# Antibody Fv design against a phage tail assembly chaperone

The target is a bacterial protein annotated as phage tail assembly chaperone E, or 41 or 14; the sequence may cover only one domain.

Target sequence: MAYQIEVKQIKPFPVAEFEVTVSGKTQTTHIVSLEESYFKKLTEGRITAEKLVYLSFEFLLDREPNTSILKRFNLREINHYFPEYENEIVTMF

Starting Fv: VH: EVQLVQSGGGLVQPGRSLRLSCTASGFTFSFYPMSWVRQAPGKGLEWVGFINSKALDYTTEYAASVKGRFTISRDDSKSIAYLQMNSLKTEDTAVYYCTRNVGVSSYWGQGTLVTVSS VL: DVVMTQSPLSLPVTPGEPASISCRSSQSLLRSDGKSYLDWYLQKPGQSPQLLIYLVSKRYSGVPDRFSGSGSGTDFTLKISRVEAEDVGVYYCMQSLYGLILTFGPGTKVDIK

Co-folded model of the target and the binder:
């Protein structure tokens, strides 16, 4: 079974927010906040914020079902729960 | 549990073509970029190129020594990465490795020998 | 283009003794996140390369603690505190500063004497 991930920006920087819909066995919706400084730290402008959030959900879905992903969180929190996140995500582009 | 199993090597004459395959299992192949690295007999490791995931539009980059002659592609439905090698030269003789994106985790295929000789 | 060099290129060692391998890059491997993107690989005879150390000093899963990495910027060192027979092979440093575009050093062949 494949997940379908849809990312929509709903608030602009400097603290952007994204509505992320994940469709699998069940559909879940998540609100993700992202500071511009964190976005630039990880990406150095090489990809869009929407792509960063998309890739981050692929990272999470490789490790847990969408029903276990928090309904609302800041993107920097992923590294707290999965310490490999920042090191892995920056090698994806 | 992660495995990268390679196939497709052999002996070919200069100017000819060969396609290498790398079959992945034990992870969600479509989420990850895939890279090729080669090693000429008795020499060190040389990066060949990569193909990015669908999320990054399957973009590719190549080492200058192979750009224009080699093409990296993938079939996510079959979990296979390909290296198409055209206009082969004797200096392309090497063991070719596929690898899942280095830096955080390191999975390498077993290597496939390609010999380019008249 | 990032150029990687290693010293020495050949390193005969006595079992139980320490070993040290230097790696230098032509430009800083530091990214905006404050981390240096320098890894160490070992290729044992007849085998595929295996990751030992990533991000300068972090040991990969299953790597014994006799392996350690250090350095910053353009100068890096891999140390083996007590060489064992299973440590024979070629050690490569590798940079990944620009993500998926990689450069390996020329390798250091470690042999037991």
């Amino acid at each position: 079974m494949a997940y379908q991930i849809e990312v929509k920006q709903i608030k602009p920087f400097p603290v952007a927010e994204f509505e992320v819909t994940v469709s699998g066995k069940t559909q879940t919706t998540h609100i993700v906040s992202l500071e511009e400084s964190y976005f630039k730290k990880l990406t150095e402008g090489r990809i869009t914020a929407e792509k960063l959030v998309y890739l981050s959900f692929e990272f999470l879905l490789d490790r847990e079902p969408n029903t276990s992903i928090l309904k609302r969180f800041n993107l920097r929190e992923i590294n707290h729960y999965f310490p490999e996140y920042e090191n892995e995500i920056v090698t994806m582009f | 549990e992660v495995q990268l199993v390679q196939s497709g090597g052999g002996l070919v004459q200069p100017g000819r073509s060969l396609r290498l395959s790398c079959t992945a299992s034990g992870f969600t192949f479509s989420f990850y970029p895939m890279s090729w690295v080669r090693q000429a007999p008795g020499k060190g490791l040389e990066w060949v190129g990569f193909i990015n995931s669908k999320a990054l539009d399957y973009t590719t980059e190549y080492a200058a020594s192979v750009k224009g002659r080699f093409t990296i592609s993938r079939d996510d439905s079959k979990s296979i990465a390909y290296l198409q090698m055209n206009s082969l030269k004797t200096e392309d003789t090497a063991v070719y490795y596929c690898t899942r994106n280095v830096g955080v985790s390191s999975y390498w295929g077993q290597g496939t020998l390609v010999t380019v000789s008249s | 283009d990032v150029v990687m060099t290693q010293s020495p290129l050949s390193l005969p060692v006595t079992p139980g003794e320490p070993a040290s391998i230097s790696c230098r890059s032509s430009q800083s491997l530091l990214r905006s996140d404050g981390k240096s993107y320098l890894d160490w690989y070992l290729q044992k005879p007849g085998q595929s390369p295996q990751l030992l150390i990533y991000l300068v000093s972090k040991r990969y899963s299953g790597v014994p603690d006799r392996f350690s990495g250090s350095g910053s910027g353009t100068d890096f060192t891999l140390k083996i505190s007590r060489v064992e027979a299973e440590d024979v092979g070629v050690y490569y440093c590798m940079q990944s500063l620009y993500g998926l575009i990689l450069t390996f050093g020329p390798g250091t062949k470690v042999d037991i004497k």

The site is mostly helical and spans three stretches: Lys40 to Ile47, Lys51 to Arg63, and Glu86 to Phe93. It mixes charged side chains with nonpolar ones such as Leu55, Val90 and Met92. All structures and binding outcomes here are computed predictions, and none is an experimental measurement.

Binder residues carry HC (heavy chain) or LC (light chain), and residues without a prefix belong to the target. Numbering is sequential along each chain. Each mutant is built on and compared with the reference, the best design so far, which is initially the starting Fv.

## Mutant 1

HC F31L shrinks a side chain resting on Glu58 and Asp62, HC D57E lengthens the salt-bridge partner of Lys51, and LC D33A removes an acid lying against Lys41. With the binder modified through these substitutions, its predicted affinity falls sharply. No reliable complex emerges, so contacts cannot explain the drop, though lost aromatic packing may contribute.

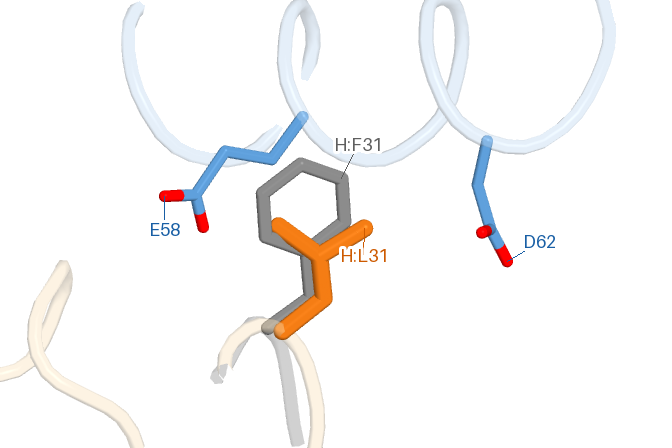
HC F31L beside Glu58 and Asp62, with the old side chain gray, the new one orange and target residues blue. Throughout, dashed lines are the polar contacts of just the one model drawn; some don't hold up in repeat predictions, and the text doesn't count them.

## Mutant 2

HC Y32E replaces a tyrosine that hydrogen-bonds to Asp62 and Glu88 and leans on Met92. HC N52L alters a residue grazing Met92 and Phe93, and LC Y37F takes the hydroxyl off a ring against Val90. The predicted effect is a much looser hold. The binding geometry is uncertain, but a glutamate facing two target carboxylates would plausibly be repelled.

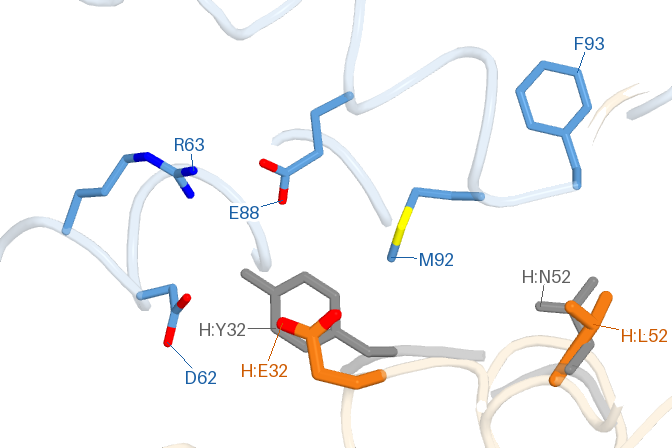
HC Y32E and HC N52L with Asp62, Glu88, Met92 and Phe93.

## Mutant 3

HC A55W enlarges an alanine that touches Tyr54 and bonds through its backbone to Lys51. HC N52F changes a residue brushing Met92 and Phe93, and LC L97E one brushing Arg46. This mutant's modelled grip loosens greatly. It has no dependable placement on the target; two new rings in CDR-H2 may be too bulky.

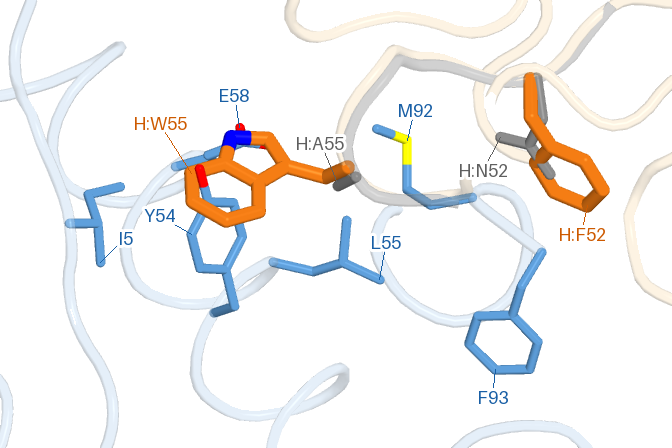
HC A55W and HC N52F with Tyr54, Leu55, Met92 and Phe93.

## Mutant 4

LC R31H replaces an arginine that pairs with Glu44 and hydrogen-bonds to the backbones of Leu42 and Val90. HC F31K removes the ring on Glu58 and Asp62, and HC S53F enlarges a serine just reaching Leu55. Modified in this way, the binder loses much of its computed affinity. No convincing complex forms. Histidine, shorter and mostly neutral, probably cannot reproduce the arginine's bonds, although its effect is not isolated.

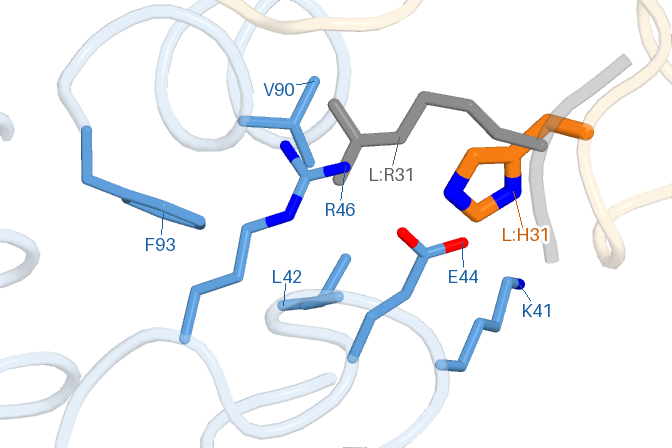
LC R31H with Leu42, Glu44, Arg46 and Val90.

## Mutant 5

HC F31K again replaces the ring on Glu58 and Asp62. LC S32L removes a hydroxyl bonded to Glu44, and LC G99E adds an acid where glycine skims Arg46, Val90 and Phe93. The expected result is a far weaker hold. Without a trustworthy structure, the lost bond to Glu44 is only one candidate cause.

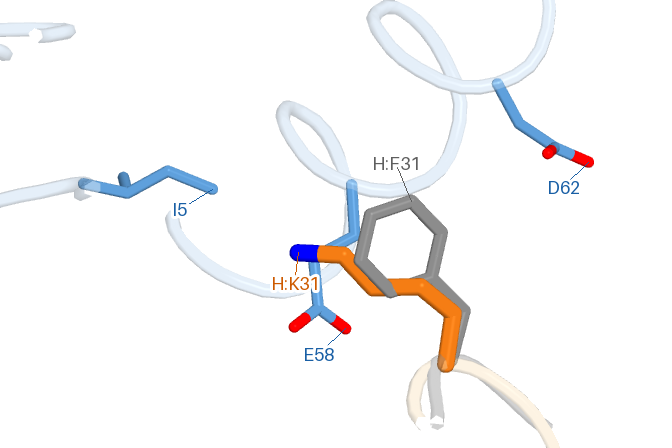
HC F31K with Ile5, Glu58 and Asp62.

## Mutant 6

LC Y37F removes the hydroxyl from the ring on Val90. HC N101V and LC L97T change residues in faint contact with Thr91 and Arg46, respectively. The predicted grip tightens, and this mutant becomes the reference.

LC Phe37 now lies against Asn87, Val90 and Thr91, while HC Val101 makes no lasting contact and LC Thr97 still only brushes Arg46. The less polar ring may sit better on this helix, but credit cannot be divided. In mutant 2, its companion substitutions may have masked any benefit.

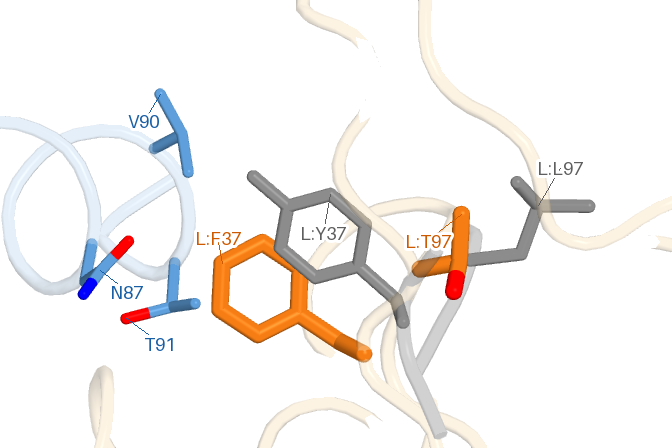
LC Y37F and LC L97T with Asn87, Val90 and Thr91.

## Mutant 7

HC N52R replaces an asparagine that scarcely reaches Met92, and LC L100G deletes a side chain packed against Met92 and Phe93. Through these two substitutions the binder's predicted affinity rises, and both carry forward.

HC Arg52 sits near the like-charged Arg46, and LC Gly100 only grazes Thr91, so local contacts do not explain the gain. Elsewhere LC Lys35 regains a salt bridge to Glu86 seen in the starting Fv, suggesting that the loops settle differently.

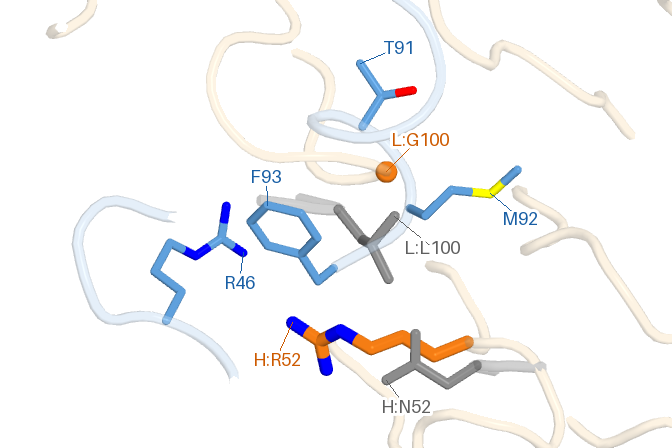
LC L100G and HC N52R with Arg46, Thr91, Met92 and Phe93.

## Mutant 8

LC D33Y puts a ring in place of the aspartate against Lys41. HC S105K and LC S36A change serines with no persistent target contact. The effect is a tighter predicted hold, making this the new reference.

LC Tyr33 spreads across Lys41, Glu86, Asn87 and Val90 and hydrogen-bonds to Asn87, while LC Lys35 gives up its bonds to Glu86 and Asn87. LC Arg31 picks up a bond to the Val90 backbone, and HC Leu56 reaches Leu55. The other two new residues stay off the target, so the tyrosine, bridging two stretches of the site, is the likeliest contributor, though it is not tested alone.

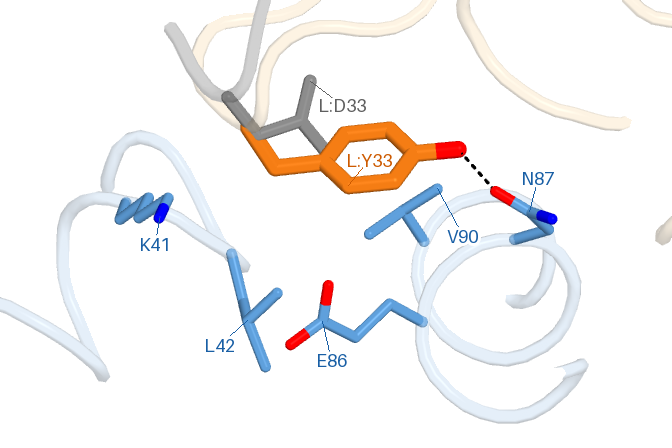
LC D33Y with Lys41, Glu86, Asn87 and Val90.

## Mutant 9

HC F31R replaces the ring on Glu58 and Asp62, and HC Y32H the tyrosine that bonds to Asp62 and Glu88 and touches Met92. The mutant's computed grip loosens, so the reference stands.

HC Arg31 keeps the packing and adds a salt bridge to Asp62. However, HC His32 merely skims Met92, and the bonds from HC Thr28 to Asp62 and HC Gly103 to Thr91 disappear. One new charge pair apparently does not repay several lost hydrogen bonds.

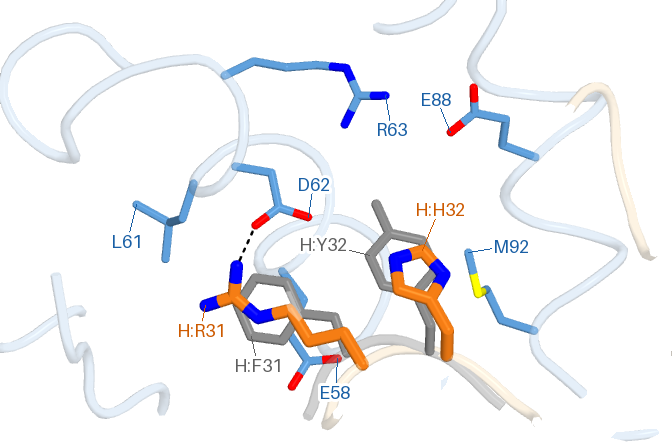
HC F31R and HC Y32H with Glu58, Asp62, Glu88 and Met92.

## Mutant 10

HC Y32D puts an acid where tyrosine bonds to Asp62 and Glu88. HC L56Y enlarges the leucine on Leu55 and Phe93, and LC R31Y removes the arginine linking Leu42, Glu44 and Val90. So modified, the binder drops steeply in predicted affinity. Its position on the target is unresolved; charge repulsion and the loss of two polar networks are plausible causes.

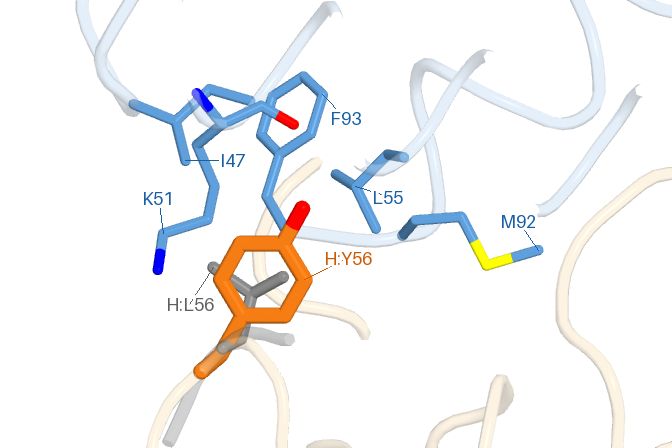
HC L56Y with Ile47, Leu55, Met92 and Phe93.

## Mutant 11

HC L56F swaps the leucine on Leu55 and Phe93 for a ring, and LC R31L replaces the arginine bonded to Leu42, Glu44 and Val90. The modelled effect is a far looser hold.

HC Phe56 touches more of the target, adding Ile47, Lys51 and Met92. Yet LC Leu31 hardly reaches Glu44, and LC Tyr33 loses Asn87. The extra nonpolar contact seems unable to make up for the arginine's salt bridge and hydrogen bonds.

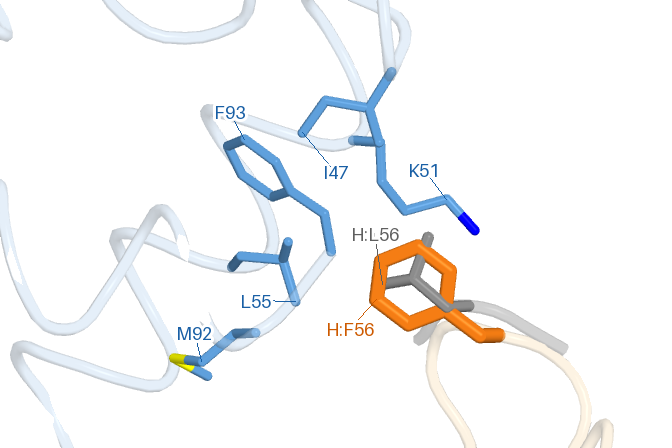
HC L56F with Ile47, Lys51, Leu55, Met92 and Phe93.

## Mutant 12

LC S32P replaces a serine that bonds to Glu44 through both side chain and backbone, and also to the Lys41 backbone. LC G100Q adds a side chain where glycine grazes Thr91. The predicted grip slackens.

LC Gln100 gains a bond to the Phe93 backbone, but LC Pro32 only rests on Glu44, and LC Arg31 loses its bond to Leu42. Proline has neither a hydroxyl nor a backbone NH, which probably makes it a poor partner for Glu44.

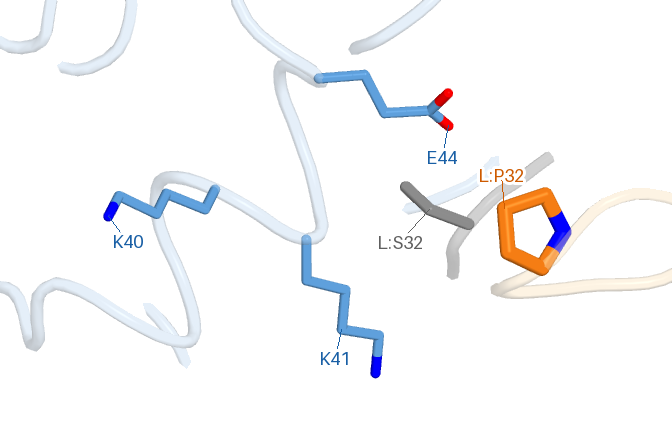
LC S32P with Lys40, Lys41 and Glu44.

## Mutant 13

HC P33R replaces a proline skimming Thr91 and Met92, HC L56N the leucine on Leu55 and Phe93, and LC Y33L the tyrosine spanning Lys41, Glu86, Asn87 and Val90. With these substitutions, expected affinity falls a long way.

HC Arg33 bonds to the backbones of Thr91 and Phe93, and HC Asn56 to that of Met92. LC Leu33 keeps only Lys41 and Glu86, while LC Arg31 loses its bonds to Leu42 and Val90. Weaker packing and a disturbed CDR-L1 likely outweigh the new bonds.

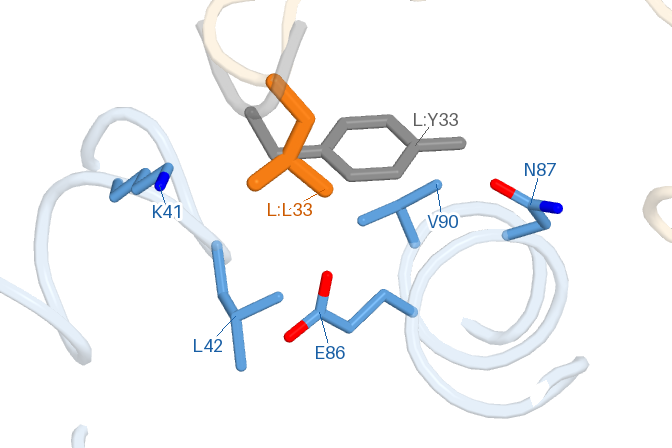
LC Y33L with Lys41, Glu86, Asn87 and Val90.

## Mutant 14

HC L56F again enlarges the leucine on Leu55 and Phe93. HC G103Y adds a ring to a glycine whose backbone bonds to Thr91, and LC Y33D reverts the tyrosine lying between Lys41 and Asn87. The computed result is a much weaker hold. No well-defined complex appears; the missing LC ring and crowding near Thr91 could both matter.

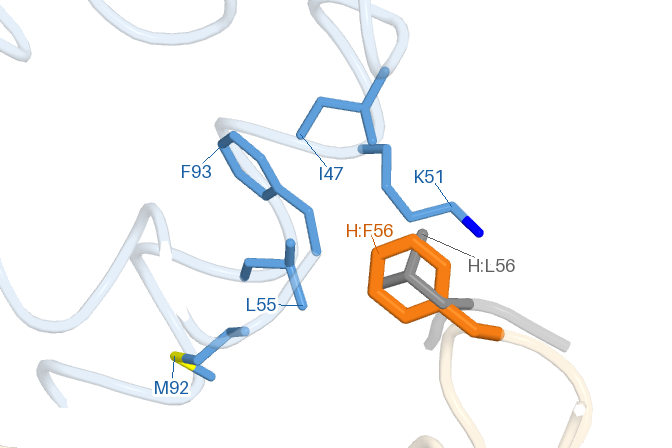
HC L56F with Ile47, Leu55 and Phe93.

## Mutant 15

HC Y32N shortens the partner of Asp62, Glu88 and Met92, and HC R52I replaces an arginine just touching Phe93. LC Y98Q removes a tyrosine that bonds to Glu44 and lies against Arg46. The mutant's predicted grip loosens markedly.

HC Ile52 gains packing against Met92, but HC Asn32 and LC Gln98 make only faint contact, with Asp62 and Arg46 respectively. The amides are probably too short to reach the acids that the tyrosines engage.

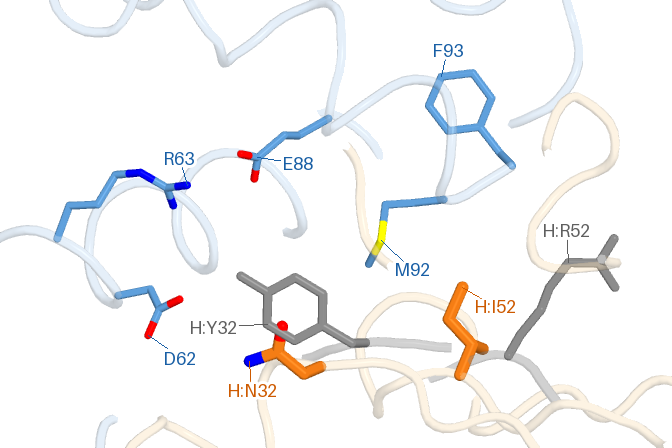
HC Y32N and HC R52I with Asp62, Glu88, Met92 and Phe93.

## Mutant 16

LC L55F enlarges a leucine on Asn87, and LC G99F a glycine that brushes Thr91. Modified through this pair, the binder has far lower predicted affinity.

LC Phe55 retains Asn87 and LC Phe99 meets Arg46, but LC Arg31 loses its Leu42 bond and its packing on Val90. The added bulk may push that arginine out of place.

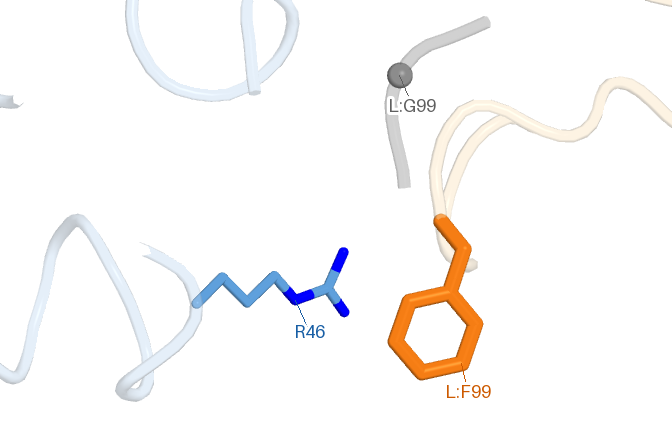
LC G99F with Arg46.

## Mutant 17

HC V102W enlarges a valine against Thr91, and LC K35R replaces a lysine now barely reaching Asn87. The effect on the modelled hold is a large weakening.

Both new residues gain contacts: HC Trp102 covers Glu88, Thr91 and Met92, and LC Arg35 pairs with Glu86 and bonds to Asn87. Meanwhile LC Arg31 loses its bonds to the Leu42 and Val90 backbones, suggesting that the local gains cost a more valuable interaction.

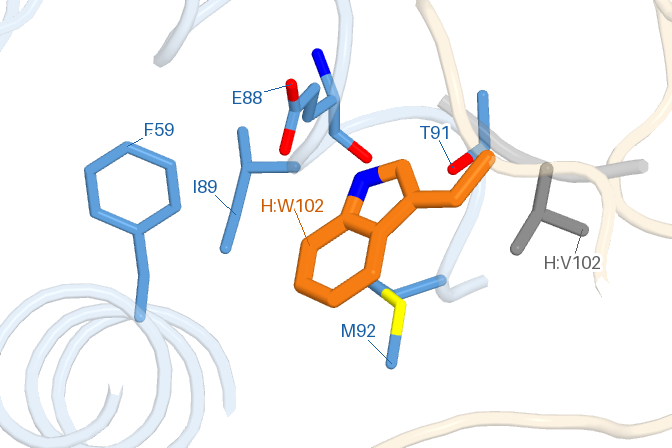
HC V102W with Glu88, Thr91 and Met92.

## Mutant 18

HC A55T adds a branch to the alanine beside Lys51, Tyr54 and Leu55. HC D57Y replaces an aspartate grazing Lys51, and LC Y33K the ring spanning Lys41, Glu86, Asn87 and Val90. The predicted grip loosens severely. With no reliable placement, crowding in CDR-H2 and repulsion from Lys41 remain conjectures.

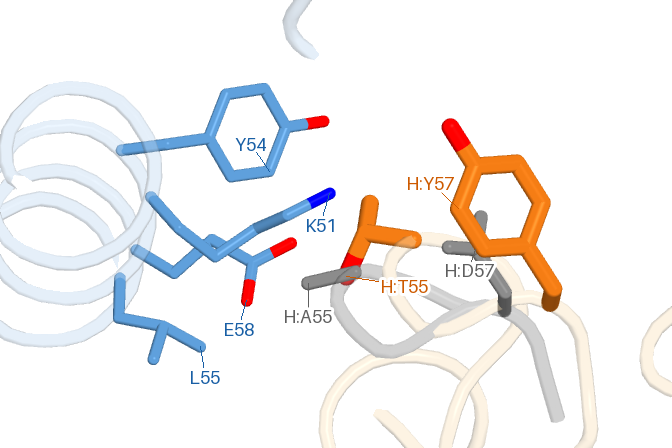
HC A55T and HC D57Y with Lys51, Tyr54, Leu55 and Glu58.

## The final design

Mutant 8 is the best overall, with predicted binding far better than that of the starting Fv and a confidently modelled interface. It accumulates the substitutions of mutants 6, 7 and 8: N52R, N101V and S105K in HC, and D33Y, S36A, Y37F, L97T and L100G in LC.

Final Fv: VH: EVQLVQSGGGLVQPGRSLRLSCTASGFTFSFYPMSWVRQAPGKGLEWVGFIRSKALDYTTEYAASVKGRFTISRDDSKSIAYLQMNSLKTEDTAVYYCTRVVGVKSYWGQGTLVTVSS VL: DVVMTQSPLSLPVTPGEPASISCRSSQSLLRSYGKAFLDWYLQKPGQSPQLLIYLVSKRYSGVPDRFSGSGSGTDFTLKISRVEAEDVGVYYCMQSTYGGILTFGPGTKVDIK

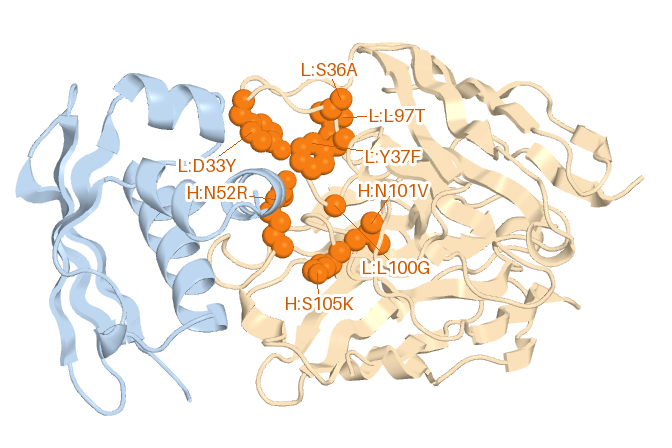
The final complex, with the target pale blue, the binder pale orange and side chains that differ from the start as orange spheres.

## What this target wants

Every mutant combines substitutions, so preferences at single positions are inferences.

On the light chain, the predictions favor hydrogen-bond donors around Glu44: LC Arg31, LC Ser32 and LC Tyr98. LC Arg31 looks central because it also binds the Leu42 and Val90 backbones, and several weaker designs disturb it without replacing it. Aromatic rings, LC Tyr33 and LC Phe37, suit the helix face around Asn87 and Val90.

On the heavy chain, they favor HC Tyr32 bridging Asp62 and Glu88, supported by HC Thr28 and the ring of HC Phe31. Modest nonpolar side chains, HC Ala55 and HC Leu56, fit the patch of Tyr54, Leu55 and Phe93, while compact HC Val102 and HC Gly103 meet Thr91.

The predictions disfavor acids or shorter side chains in place of HC Tyr32, and large residues in place of HC Ala55, HC Val102, HC Gly103 or LC Gly99. Above all, they disfavor gaining new contacts at the expense of the hydrogen-bond networks around Glu44 and Asp62.